# Redesigning a minibinder for a bacterial HMA domain-containing protein

Target sequence: MKRVIEVEGMCCERCAERAEKKLRLLDGVSGAKANFKKGVIFVETELPDEALSACVTEAGFTVKCIRERRGLFG

Starting binder: QSLNAFMKKFDERFFDIVDDFELKKRSAKSPKKIRRARKRFMREIRKLIKDMRKDARRMLKEEKDKEKRREIRRMYRRFMRNIHIKVKAALNAN

The site combines a sheet face of the HMA domain-containing protein with its terminal loop, R69, R70, G71, L72, F73 and G74. Helices 1 and 3 of the 94-residue binder surround target L72 and F73, while helix 1 also forms salt bridges to target E13, K38 and R69.

All structures and binding outcomes here are computed, and none has been measured. Each step makes replacements in the template, meaning the best design so far.

## 1. F15M and E44D

Binder F15, on helix 1, lies against target K2, R69, R70 and G71, while binder E44, on helix 2, has no stable contact. What do F15M and E44D do?

By the model, binding is about as likely as before, so the template stays. M15 keeps the loop contacts but leaves target K2. The pose shifts: binder D16 and D19 gain salt bridges to target R69 and R67, while binder F10 loses target F73 and binder R26 loses target E13. Gains and losses may cancel.

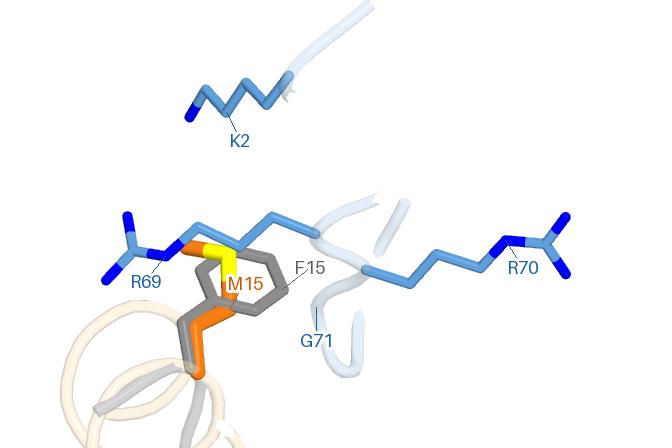
F15M near target K2 and R69 to G71, with the old binder overlaid on the new pose (old side chain gray, new orange, target blue). Here and below, any dashes link polar atoms that lie close in one sampled model; the text goes by what most predictions agree on, which may be fewer bonds.

## 2. E22L and L23I

On helix 1, E22 forms a salt bridge with target K38, and L23 grazes target K33. How does a design with E22L and L23I fare?

It is less likely to bind, by the model, and is dropped. No reliable pose emerges, so the loss of the charge pair is only a plausible cause.

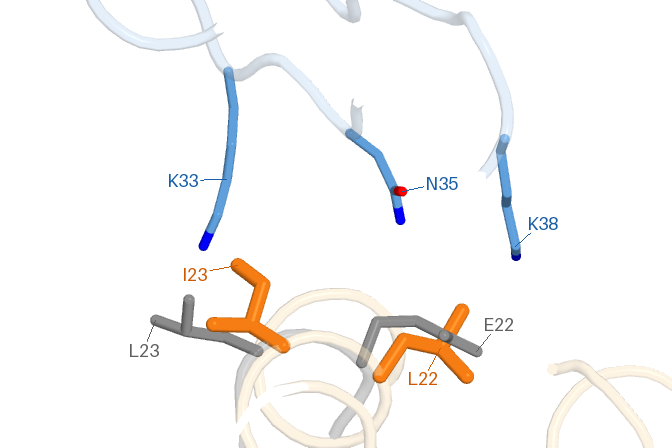
E22L and L23I overlaid on the earlier pose, near target K33, N35 and K38.

## 3. F10L, F14P and L23M

Along helix 1, F10 touches target F73, F14 touches target L72, and L23 skims target K33. What follows from F10L, F14P and L23M?

The predicted chance of binding hardly moves, and the template stands. In a shifted pose, L10 and P14 keep their partners, and M23 reaches target E6 and V40. That added packing may offset the usual cost of proline in a helix.

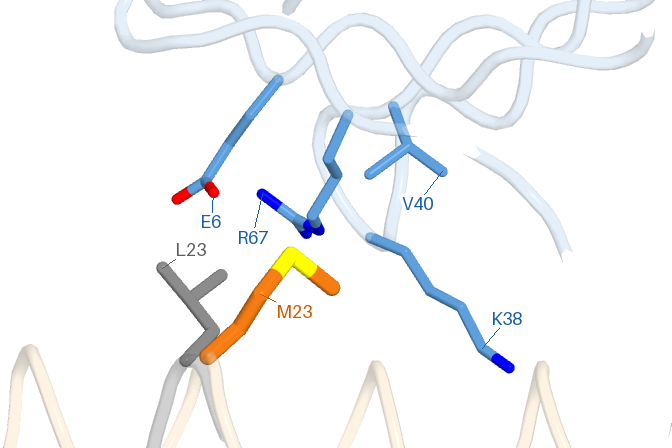
L23M near target E6, K38, V40 and R67, with the old binder overlaid on the new pose.

## 4. R38K

Binder R38, on helix 2, makes no lasting target contact. Does R38K matter?

The model finds binding about equally likely, and the replacement is not kept. Lysine preserves the charge and likewise stays off the target, which probably explains the result.

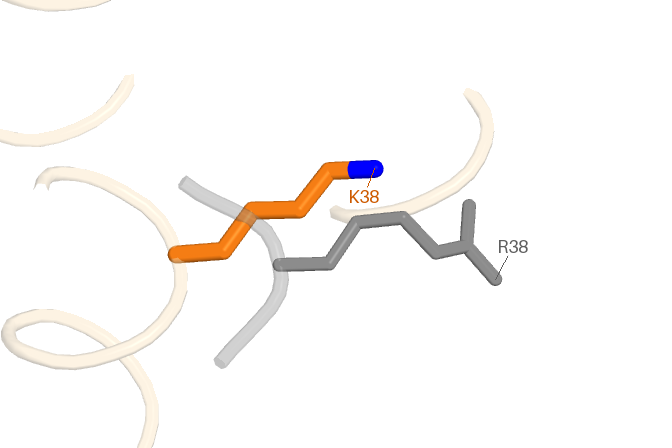
Binder R38K, with no target residue near enough to draw.

## 5. E22D, L48V and N82L

Binder E22 pairs with target K38, and L48 on helix 2 brushes target L72. N82 on helix 3 rests against that leucine and hydrogen-bonds to its backbone. What comes of E22D, L48V and N82L?

Binding becomes less likely in the model, and the template remains. The pose is uncertain. A leucine side chain cannot make asparagine's hydrogen bond, and aspartate has less reach than glutamate, but no one replacement can be blamed.

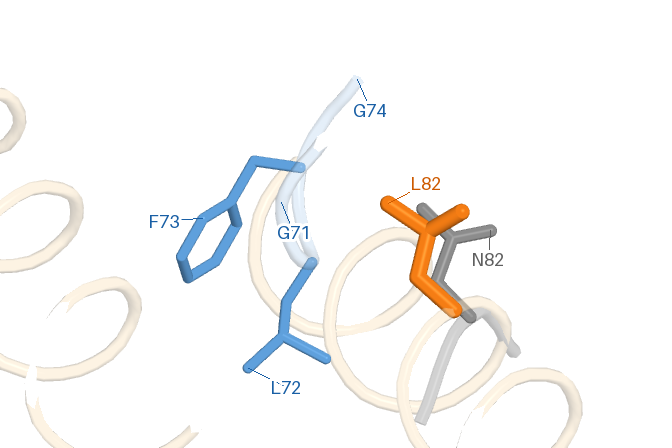
N82L overlaid on the earlier pose, beside target G71 to G74.

## 6. F15M, L23I and R40E

Binder F15 contacts target K2 and R69 to G71, binder L23 just reaches target K33, and R40 on helix 2 has no steady partner. What happens with F15M, L23I and R40E?

This design is more likely to bind, by the model, and becomes the template. The pose shifts with the same contact exchanges as in step 1, and I23 now sits against target V40. Since step 1 also carries F15M, the difference may lie in this hydrophobic contact or in E40 making the binder less positive toward a basic site.

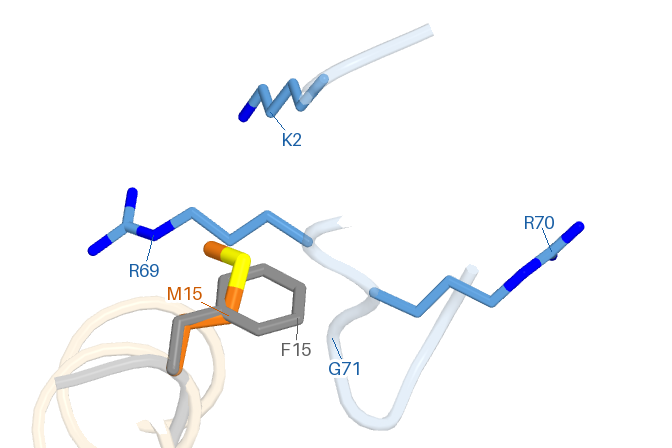
F15M beside target K2 and R69 to G71, with the old binder placed on the new pose.

## 7. M15L, D16E and K86Q

Binder M15 lines target R69 to G71, binder D16 pairs with target R69, and K86 on helix 3 leans on target G71 and L72. What is the effect of M15L, D16E and K86Q?

Modelled binding is about as likely, so none is retained. L15 keeps the same contacts, E16 only grazes target R69, and Q86 hydrogen-bonds to the backbone of target G71. The new bond may compensate for the lost salt bridge.

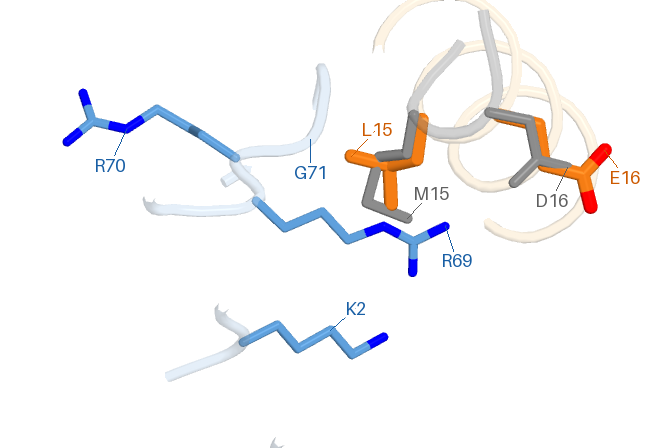
M15L and D16E near target K2 and R69 to G71.

## 8. D19E, S27Q and K86D

Binder D19 bridges target R67 and R69, binder S27 skims target K64, and binder K86 touches target G71 and L72. Where do D19E, S27Q and K86D lead?

The model makes this variant far less likely to bind, and it is discarded. With no dependable pose, the reasons are tentative: glutamate may fit poorly between the arginines, and D86 puts negative charge near the loop's backbone carbonyls.

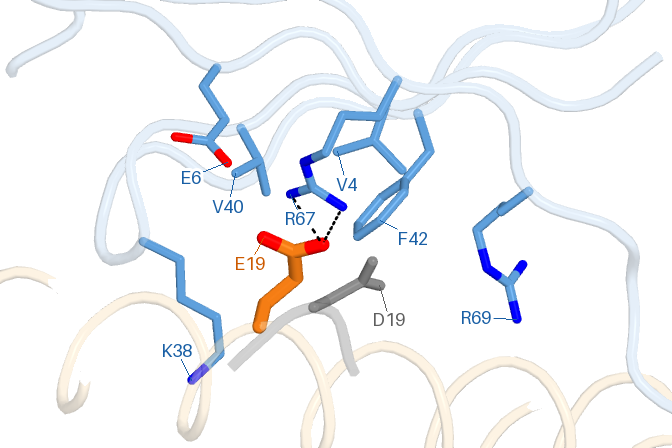
D19E with target residues including V40, F42, R67 and R69.

## 9. F14V and F79Y

Binder F14 covers target G71 and L72, while F79 on helix 3 meets target L72 and F73. What do F14V and F79Y bring?

Binding is far less likely, by the model, and the template is unchanged. No trustworthy pose results. Valine offers less packing surface, and tyrosine may bury a hydroxyl among nonpolar groups.

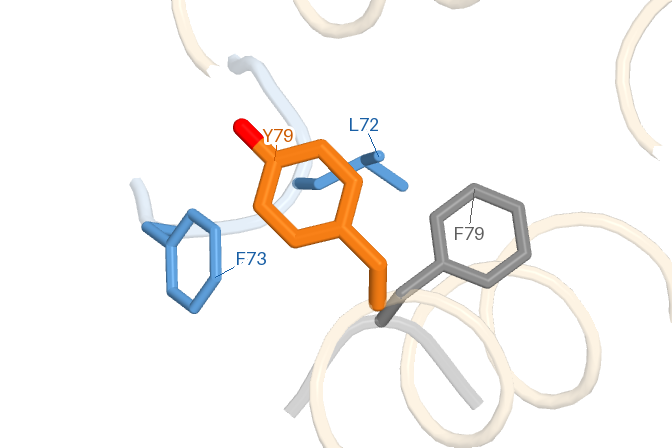
F79Y beside target L72 and F73.

## 10. F79M

Binder F79 presses against target L72 and F73. What does F79M do alone?

It makes the design far more likely to bind, by the model, and enters the template. M79 keeps both partners, and binder K86 gains hydrogen bonds to the backbone of target G71 and G74, though binder D11 and N82 lose some packing. Flexible methionine probably lets the loop settle better than a rigid ring does.

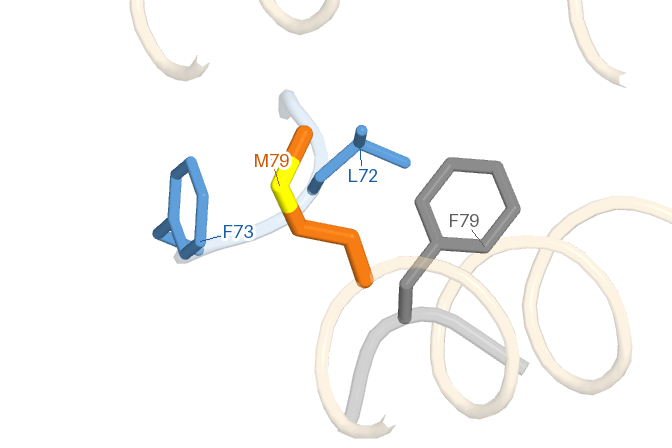
F79M beside target L72 and F73.

## 11. F14V

Binder F14 still lies over target G71 and L72. How does F14V fare by itself?

The variant is predicted to be less likely to bind and is set aside. V14 reaches only target L72, and binder K86 trades its backbone hydrogen bonds with target G71 and G74 for bonding to the backbone of target R70. The large ring seems to help position the loop.

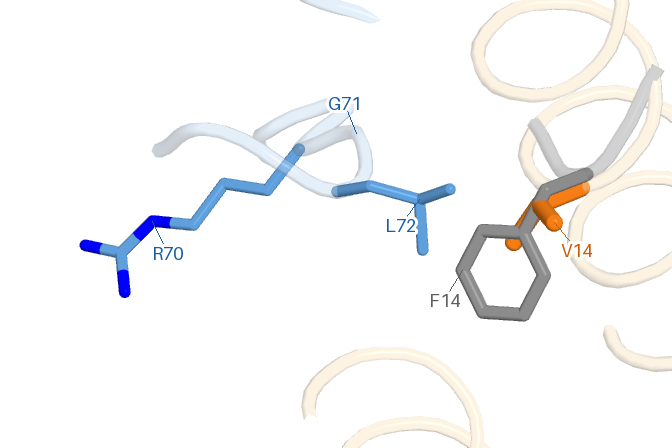
F14V near target R70, G71 and L72.

## 12. E22L and S27K

On helix 1, E22 now rests against target R67, and S27 is at the edge of target K64. What results from E22L and S27K?

By the model, binding is more likely, and both join the template. L22 keeps the contact with target R67, K27 has no steady partner, and binder R26 no longer crowds that target arginine. Relief of repulsion may contribute. Unlike in step 2, E22 has no salt bridge to lose, which could explain why leucine is now acceptable.

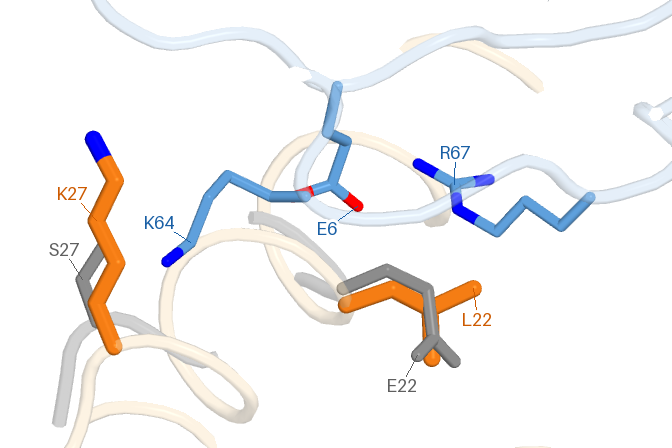
E22L and S27K near target E6, K64 and R67.

## 13. D11N, K32R and I85R

D11 on helix 1 hydrogen-bonds to the backbone of target L72 and touches target F73. K32 on helix 2 and I85 on helix 3 lack stable contacts. Do D11N, K32R and I85R change anything?

The computed likelihood of binding is much the same, and the template stays. N11 reproduces both contacts, while the new arginines remain off the interface.

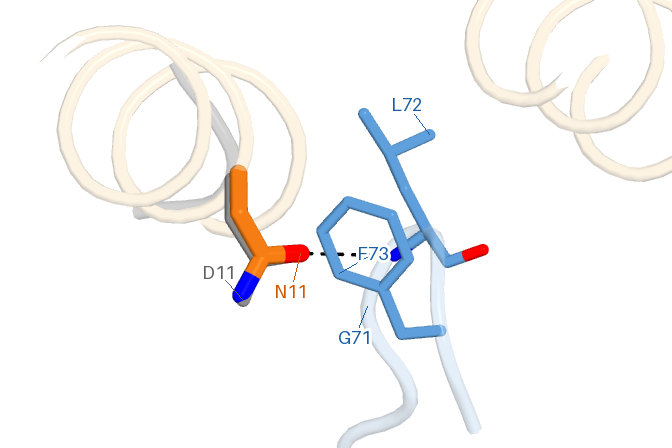
D11N beside target G71, L72 and F73.

## 14. D11N

With binder D11 holding target L72 and F73, what does D11N do alone?

Binding is about as likely in the model, so the replacement is not adopted. The hydrogen bond and packing persist, suggesting that neither needs a negative charge.

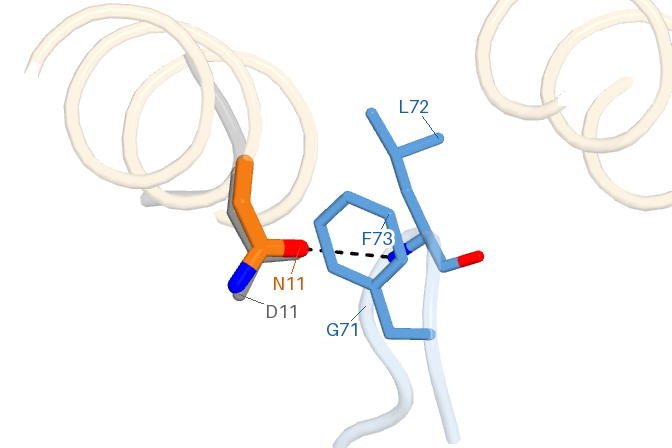
D11N with target G71 to F73.

## 15. D11N and R69K

Binder R69, on helix 3, has no steady target contact. What if R69K accompanies D11N, at the position touching target L72 and F73?

The model sees no real change in the chance of binding, and the template holds. N11 keeps its contacts, and binder K69 conserves a charge away from the interface.

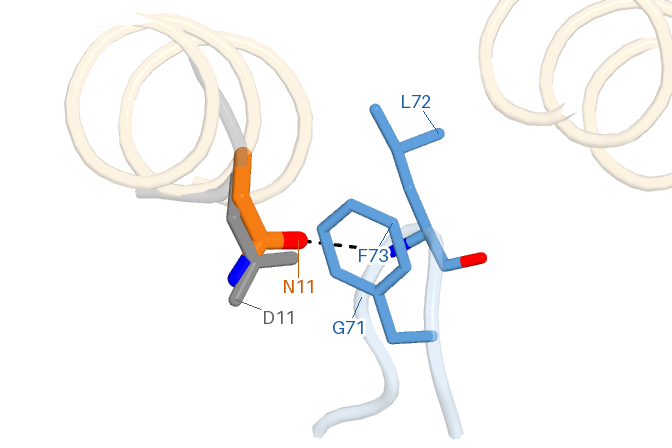
D11N next to target G71, L72 and F73.

## 16. D11N and A90I

Binder A90, late in helix 3, has no lasting target contact, while binder D11 meets target L72 and F73. How do D11N and A90I fare together?

The pair is more likely to bind, by the model, and forms the new template. N11 behaves as before, I90 stays off the target, and binder D19 gains packing against target F42. Step 14 points to A90I, alone or in combination, but the contacts do not explain how it acts.

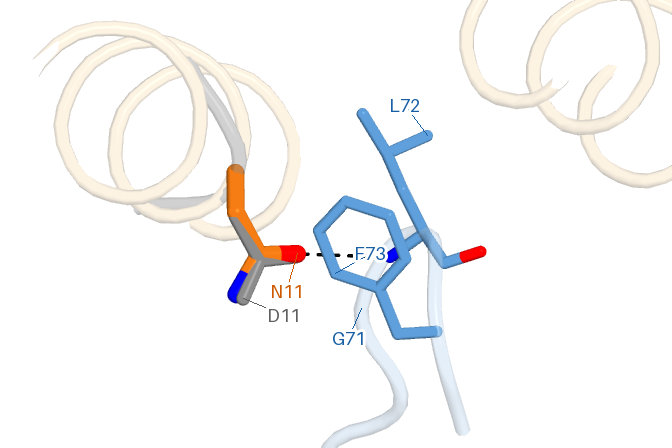
D11N alongside target G71 to F73.

## 17. F14L and L22D

Binder F14 spans target G71 and L72, and binder L22 lies against target R67. What do F14L and L22D produce?

The result is far less likely to bind, by the model, and is not kept. L14 loses target G71, and binder K86 loses its hold on target L72 and G74. D22 forms a salt bridge with target R67, but binder D19 loses its own. A looser loop and competition for the arginine may both contribute.

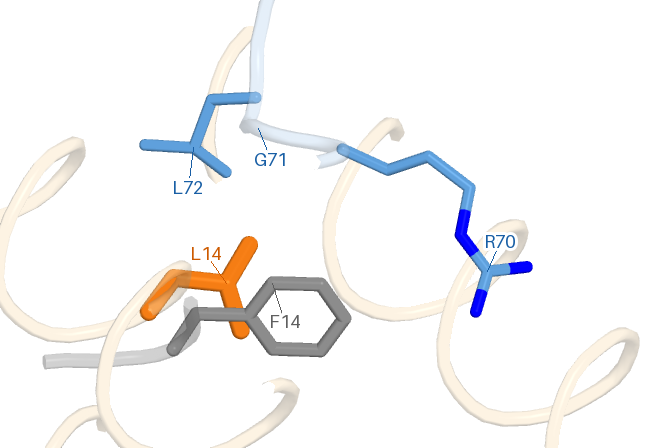
F14L near target R70, G71 and L72.

## What this target wants from a binder

The best design comes from step 16 and carries D11N, F15M, E22L, L23I, S27K, R40E, F79M and A90I. By the model, it is far more likely to bind than the starting design, and its interface is confidently predicted.

Final binder: QSLNAFMKKFNERFMDIVDDFLIKKRKAKSPKKIRRARKEFMREIRKLIKDMRKDARRMLKEEKDKEKRREIRRMYRRMMRNIHIKVKAILNAN

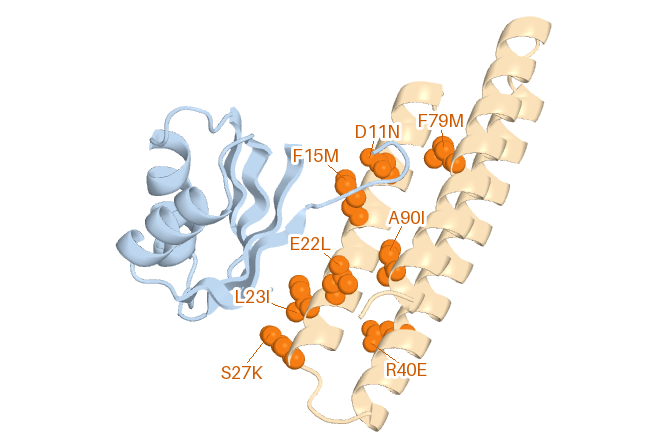
The final complex, with the target pale blue, the binder pale orange and the replaced side chains as orange spheres.

The predictions favor a nonpolar cradle for target L72 and F73, built from binder M7, F14, M75, M79 and I83. Flexible methionine is preferred at 79. Phenylalanine is favored at 14 in the final pose, where it also covers target G71. Polar side chains at binder 11, 82 and 86 hydrogen-bond to the loop's backbone, with either aspartate or asparagine serving at 11.

Along helix 1, the favored pattern is M15 against the target loop, acidic D16, D19 and D20 facing target R69, R67 and K38, and basic R26 facing target E6. Nonpolar binder L22 and I23 rest on target R67 and V40.

The predictions argue against valine at binder 14. They also disfavor combinations containing F14L, F79Y, N82L, D19E with K86D, or aspartate at 22, although the individual costs of these remain unresolved.